The target was the bacterial protein FadE20_2, with the sequence: MAVPAENLLGQEGMGFIYLMQNLPQERISIAIMAAAGMESVLEQTLQYAKERKAFGRSIGSFQNSRFLLAELATEATVVRIMVDEFIKLHLAGKLTAEQAAMAKWYATEKQVYLNDRCLQLHGGYGYMREYPVARAYLDSRVQTIYGGTTEIMKEIIGRGLGV

The starting design was an 80-residue minibinder with the sequence: SSYVFSFLRRALLTFLKIARNSKNKEKIRDYFETFLDNSRVFIEARYNGKDGDDDDDNTLNKEEVEELYDIMEEIERLVQ

The predicted pose of the binder on its target:
């Protein structure tokens, strides 16, 4: 990620971009940040779902909310496992450019998915910029663009496969 | 704030794990020095100057900043 110019997210989006911009060209670092962001948003969304009520019940008690949160926990777990394994490869000097590209595009796209679904679960409060989940969603959209687009990552991986 | 603190703490702990297990400090030093410098800028922009929790989920209180800096200082020592 190397775009220091003003972005759509204002100063808070710039702060997030500065973190991404100053990590070298290693895409695994972007994936690490995406995994951490997914876990943080999920943790906050779980707490919200347990405490916020609709129609006299906590939001988390509705079956479709339970299934959604189970899905999101699974996605965050999958990303964490991938990232942790690729960190082991990185420490051993064995992480390939293709693997780093896999981690970057997958983690950031799953982060966008998770943040979007968490935003929807928060309802109207989730769309306010002061509300943390709305900010997390906007920031995650920027990550899929900065630091090499998902399409560029897929190009790298595809060429590594010989096609 | 719960989001910003949780995010930064989780990210920094992952990088601390990398710093602790790296066998080649010189290879990672410039990488982590740049990351830490920019993390300080990000943290300072979010510090609200207060003790304890507040209602603003997008800011960091004194205890949170101190914990993040403690992790960052350990990373810095490990990569020098």
């Amino acid at each position: 990620m190397a775009v220091p110019a003003e972005n759509l997210l204002g100063q808070e989006g710039m702060g997030f971009i500065y973190l991404m911009q100053n990590l070298p060209q290693e895409r695994i670092s972007i994936a690490i940040m995406a995994a951490a962001g997914m876990e943080s948003v999920l943790e906050q969304t779980l707490q919200y779902a347990k405490e916020r009520k609709a129609f006299g019940r906590s939001i988390g008690s509705f079956q479709n909310s339970r299934f959604l949160l189970a899905e999101l926990a699974t996605e965050a777990t999958v990303v964490r496992i991938m990232v942790d394994e690729f960190i082991k490869l990185h420490l051993a000097g064995k992480l390939t450019a293709e693997q780093a590209a896999m981690a970057k595009w997958y983690a950031t796209e799953k982060q966008v998915y998770l943040n979007d679904r968490c935003l929807q679960l928060h309802g109207g409060y989730g769309y306010m910029r002061e509300y943390p989940v709305a900010r997390a969603y906007l920031d995650s959209r920027v990550q899929t663009i900065y630091g090499g687009t998902t399409e560029i990552m897929k190009e790298i991986i595809g060429r590594g496969l010989g096609v | 704030s719960s989001y910003v603190f949780s995010f930064l703490r989780r990210a920094l702990l992952t990088f601390l794990k990398i710093a602790r297990n790296s066998k080649n400090k010189e290879k990672i030093r410039d990488y982590f020095e740049t990351f830490l410098d920019n993390s300080r800028v990000f943290i300072e922009a979010r510090y609200n100057g207060k003790d304890g929790d507040d209602d603003d989920d997008n800011t960091l209180n004194k205890e949170e900043v101190e914990e993040l800096y403690d992790i960052m200082e350990e990373i810095e020592r490990l990569v020098q």

The site lay across helices of the target. At its centre were the nonpolar I32 and M33 and the small S29, A36 and G37, flanked by acidic E39 and E43, a patch around L91, and another formed by P132, R135 and A136. The binder met this surface with two helices and a loop.

All structures and binding outcomes below came from computational prediction rather than measurement. Each design was made from, and compared with, the best one so far, called the template. Changed positions are always the binder's.

## Design 1: position 7

The predicted effect on binding of F to Q at position 7 was strongly favorable. In the binder's first helix, F7 had rested against target F16, M33, A36 and G37. Q7 kept the last three contacts and added a hydrogen bond to the backbone of target M33, suggesting that this spot rewarded an amide able to reach the main chain. The binder also shifted, bringing its L8 and F42 onto target M33 and its F35 onto target S29, while its S6 lost a hydrogen bond to target E43. This design became the template.

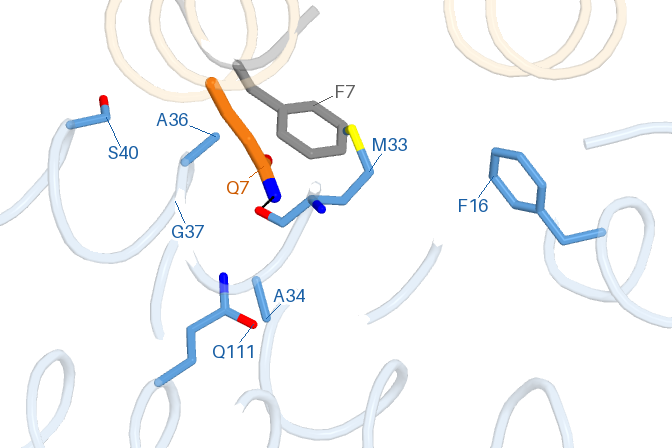
F to Q at position 7, with the old side chain in gray, the new one in orange, and target residues including F16, M33, A36 and G37 in blue. Dashes in these pictures mark polar contacts in a single prediction; the text follows the consensus of the predictions, so the two can differ.

## Design 2: positions 31 and 35

Under Y to L at position 31 and F to V at position 35, predicted affinity moved sharply downward. In the second helix, binder Y31 had lain against target Q25, H90 and L91 and hydrogen-bonded to S29. L31 reached only Q25 and H90, V35 all but lost target S29, and the binder shifted. The smaller side chains probably covered this surface less well, though their effects could not be separated. Neither was kept.

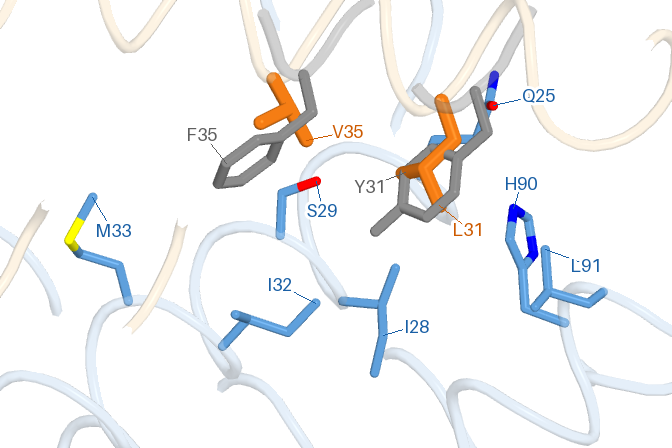
Y to L at position 31 and F to V at position 35, with target Q25, S29, H90 and L91.

## Design 3: positions 35 and 38

This design combined F to Y at position 35 with N to M at position 38. Relative to the template, modelled affinity was greatly lowered. Binder Y35 kept target S29 and added M33, while M38 met target F16, where N38 had only grazed L19. Binder F42, however, lost target M33. The added hydroxyl may have been hard to accommodate, but neither change was tested alone. The template stood.

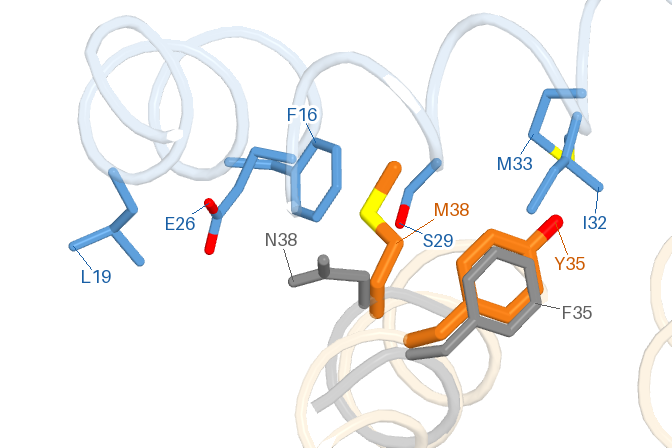
F to Y at position 35 and N to M at position 38, with target F16, L19, S29 and M33.

## Design 4: positions 3 and 35

The variant with Y to H at position 3 and F to Y at position 35 was predicted to be a much poorer binder. Binder H3 still hydrogen-bonded to target S40 and touched A136, but exchanged P132 for G37. Y35 stayed on target S29, and binder F42 again lost target M33. That repetition cast suspicion on Y35, although the smaller ring at position 3 could also have contributed. Both changes were dropped.

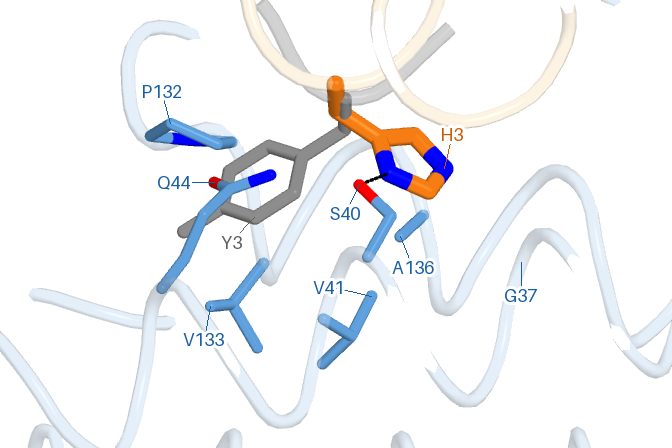
Y to H at position 3, with target G37, S40, P132 and A136.

## Design 5: positions 38 and 58

Against the template, N to M at position 38 with N to F at position 58 won on predicted binding. This time binder M38 settled on target S29. In the loop, F58 kept the contact N58 had made with target R135 and extended it to A136. Binder Y3 also gained packing against target S40, and F35 against target I32. Larger nonpolar side chains plausibly buried more surface than the asparagines had, and both changes were carried forward.

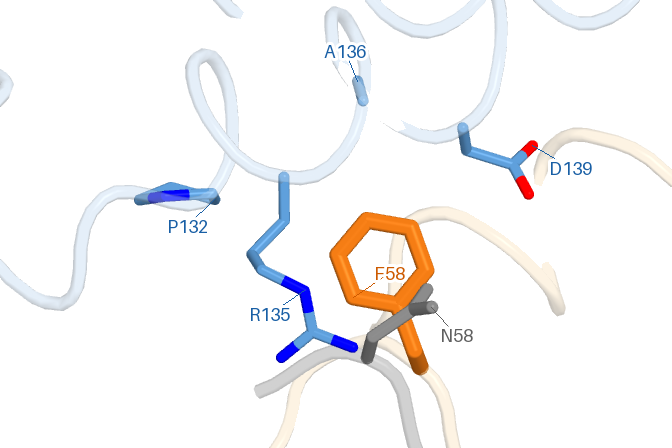
N to F at position 58, with target P132, R135, A136 and D139.

## Design 6: position 11

With A to L at position 11, computed affinity worsened greatly. Binder A11, in the first helix, had sat just within reach of target I32, M33 and A36. The variant could not be placed reliably, so its contacts were unknown. The gap may have admitted a methyl group but not a branched leucine. A11 was retained.

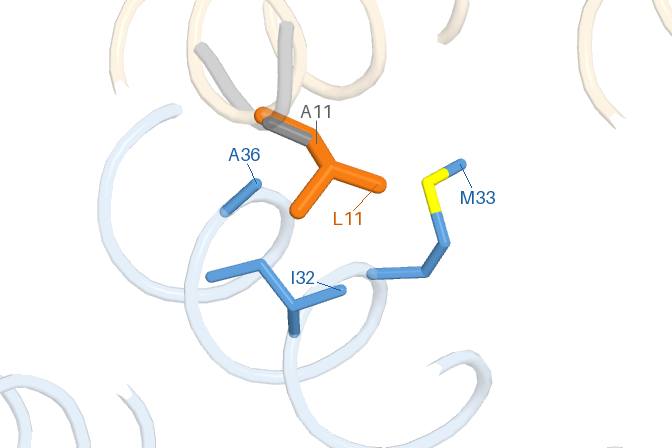
A to L at position 11, with the variant laid onto the template's pose beside target I32, M33 and A36.

## Design 7: position 10

R to Q at position 10 had a strongly unfavorable effect on predicted binding. Binder R10 had lain along target A36 and E39 and formed a salt bridge with E43. No dependable arrangement emerged for the variant. A shorter, neutral glutamine cannot form that bridge, so the loss of charge pairing was a likely cause. The template kept R10.

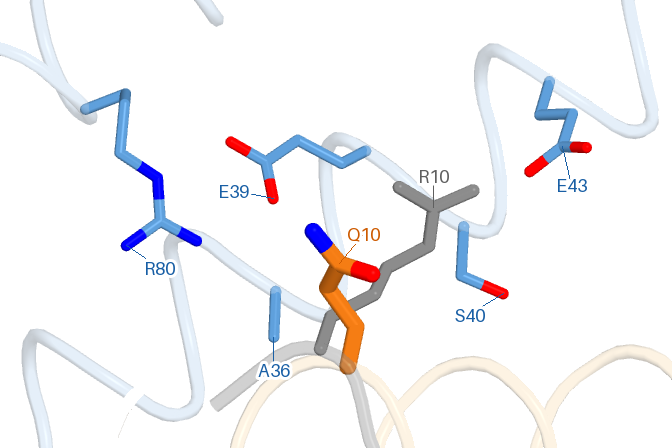
R to Q at position 10, with target A36, E39 and E43.

## Design 8: position 31

Under Y to S at position 31, expected affinity fell steeply, and the binder's placement became uncertain. Serine retains a hydroxyl but holds it close to the backbone. It probably could neither reproduce the hydrogen bond from binder Y31 to target S29 nor replace the ring against target Q25, H90 and L91. The change was discarded.

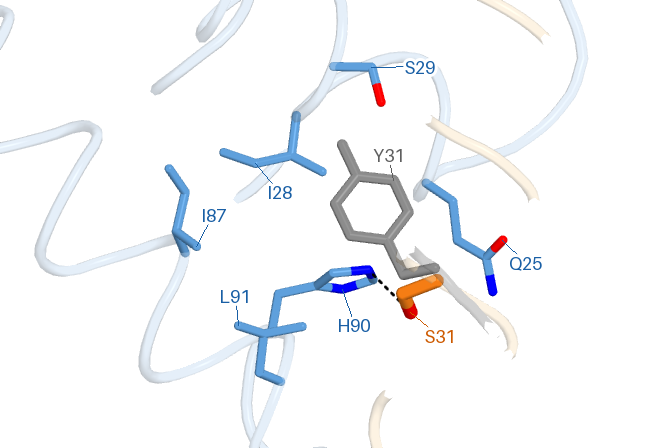
Y to S at position 31, with target Q25, S29, H90 and L91.

## Design 9: position 58

The next change was F to T at position 58. Predicted affinity was far lower than the template's. Binder T58 touched target R135 but no longer A136, and two other gains from design 5 disappeared: binder Y3 against target S40, and binder F35 against target I32. The aromatic ring thus appeared to help seat the binder well beyond the loop, and it was retained.

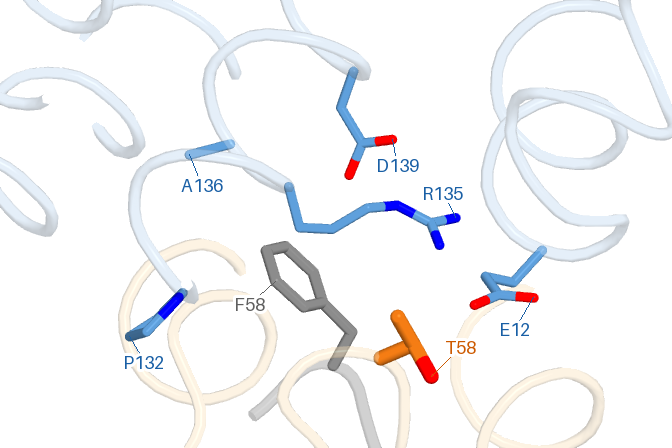
F to T at position 58, with target P132, R135 and A136.

## Design 10: position 7

The variant with Q to R at position 7 was modelled as a severely impaired binder. R7 still lay against target M33, A36 and G37 and gained a salt bridge to D139, but the hydrogen bond to the M33 backbone was lost and the binder moved. The new charge pair apparently did not make up for the fit of glutamine, which stayed in the template.

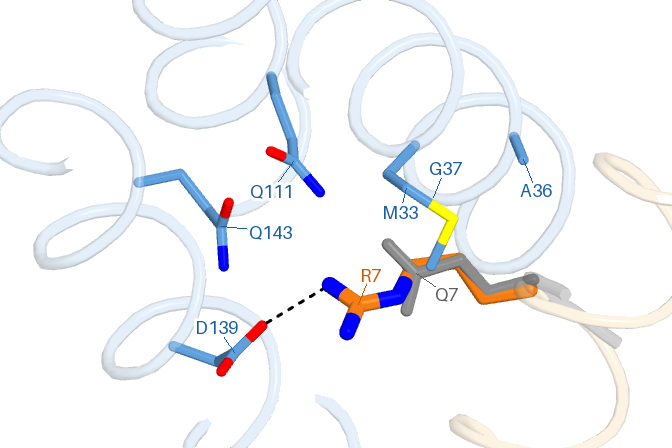
Q to R at position 7, with target M33, A36, G37 and D139.

## Design 11: position 38

M to L at position 38 roughly tied with the template on predicted binding. Binder L38 only brushed target S29, where M38 had rested, and binder F58 lost target A136. Neither contact seemed essential, which suggested that the value of F58 went beyond touching A136. The template kept M38.

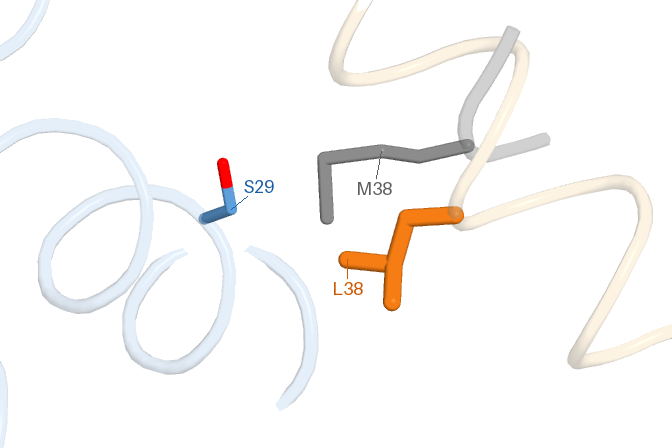
M to L at position 38, with target S29.

## Design 12: position 28

After I to L at position 28, computed affinity was much worse. Both side chains, in the binder's second helix, contacted target L91, although binder F35 lost target I32 in the variant. Moving the branch point may have altered how the helix sat, but the contacts did not explain so large a loss. I28 remained.

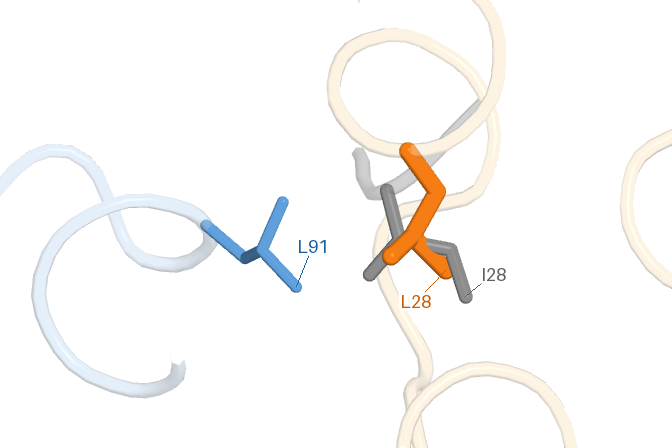
I to L at position 28, with target L91.

## Design 13: position 31

The predicted effect of Y to A at position 31 was unfavorable. Binder A31 scarcely reached target Q25, H90 and L91 and made no hydrogen bond to S29. A new contact between binder T34 and target Q25 apparently did not compensate. The penalty was milder than with serine, perhaps because alanine better supports a helix. Y31 was kept.

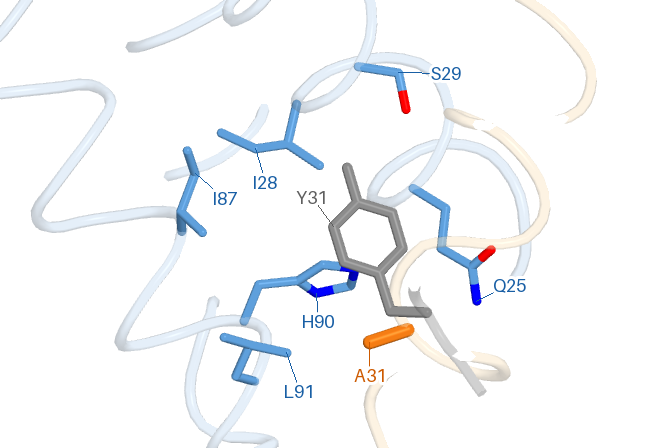
Y to A at position 31, with target Q25, S29, H90 and L91.

## Design 14: position 57

Under D to Q at position 57, modelled affinity moved upward. Old and new residues both lay against target P132, while binder Y3 gained a contact with target V133. The local contacts did little to explain the gain. Removing a negative charge from the aspartate-rich binder loop may have eased repulsion and let it settle. This design became the template.

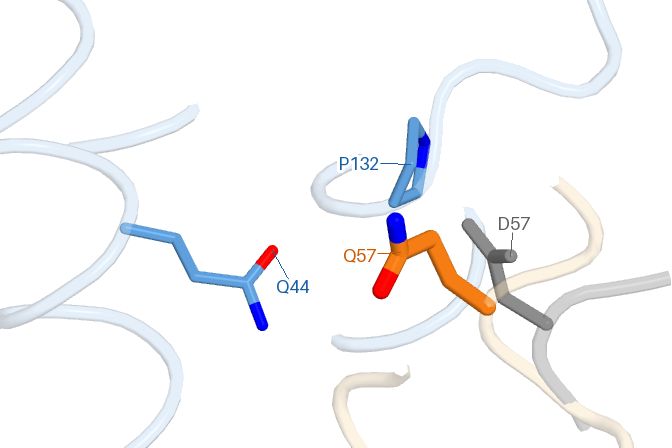
D to Q at position 57, with target Q44 and P132.

## Design 15: position 7

This design carried Q to L at position 7. Relative to the template, predicted affinity was greatly lowered, and no reliable binding geometry was found. Leucine is close to glutamine in size, but its side chain cannot hydrogen-bond to the backbone of target M33. Phenylalanine and arginine had also lacked that bond, supporting the inference that it mattered. Q7 was retained.

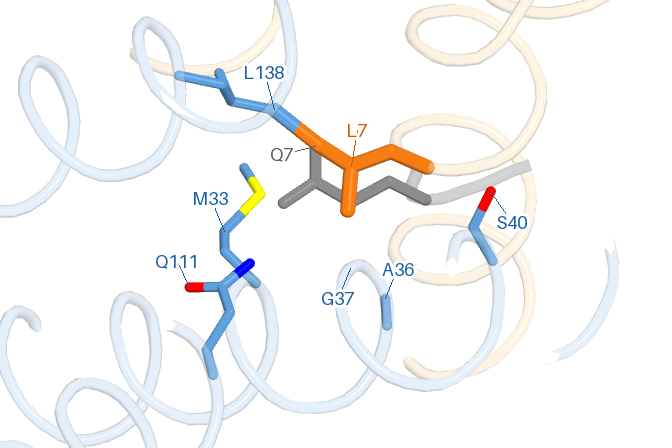
Q to L at position 7, with target M33, A36 and G37.

## Design 16: positions 14 and 28

The variant with T to A at position 14 and I to S at position 28 was predicted to bind far more weakly. Binder T14 had touched target I32 and hydrogen-bonded to R80, whereas A14 hardly reached either. Binder S28 likewise kept little of the contact with target L91. Elsewhere, binder K27 lost target A92, binder I18 gained target I87, and binder Y3 traded target P132 and V133 for G37 and A136. Either shortened side chain could have been responsible, and neither was kept.

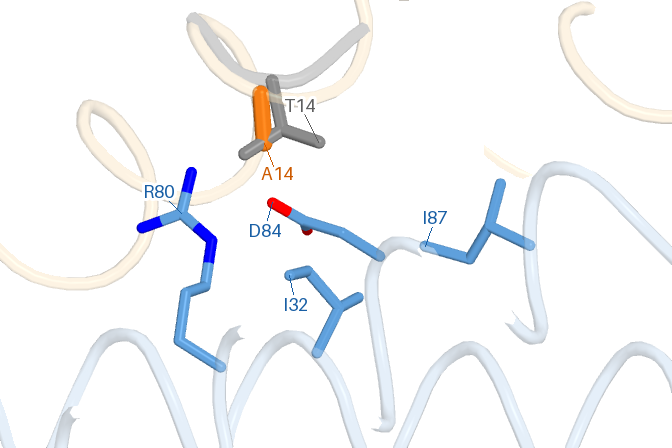
T to A at position 14, with target I32, R80 and D84.

## The final design and the target's preferences

Design 14 was the best overall, with predicted binding far better than at the start. It carried F to Q at position 7, N to M at position 38, D to Q at position 57 and N to F at position 58.

Its sequence was: SSYVFSQLRRALLTFLKIARNSKNKEKIRDYFETFLDMSRVFIEARYNGKDGDDDDQFTLNKEEVEELYDIMEEIERLVQ

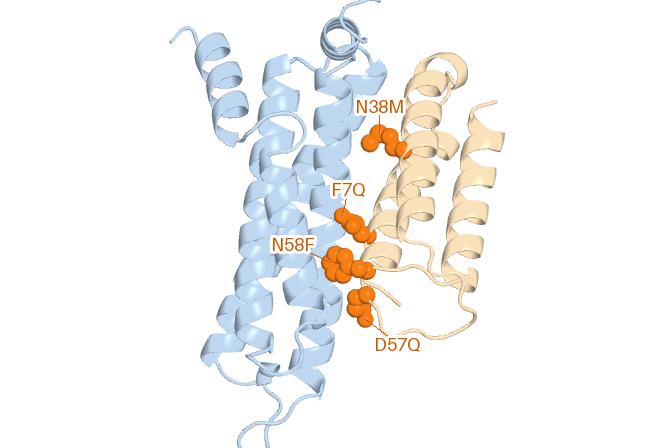
The whole final complex, with the target in pale blue, the binder in pale orange, and side chains that differ from the start as orange spheres.

On the binder's first helix, the predictions favored glutamine at position 7, bonded to the backbone of target M33, arginine at position 10, paired with target E43, and a small alanine at position 11. On the second helix, they favored isoleucine at position 28 against target L91, and tyrosine at position 31, with its ring on target Q25, H90 and L91 and a hydrogen bond to S29. In the loop, they favored neutral glutamine at position 57 and aromatic phenylalanine at position 58, over the patch around target P132. Position 38 accepted methionine or leucine. Binder Y3, T14 and F35 also appeared worth keeping, although they were replaced only in paired changes.

The predictions argued against phenylalanine, leucine or arginine at position 7, loss of charge at position 10, added bulk at position 11, and small residues at positions 31 and 58. Even leucine for isoleucine at position 28 was costly, suggesting that this target rewarded side-chain shape and well-placed polar groups more than hydrophobicity alone.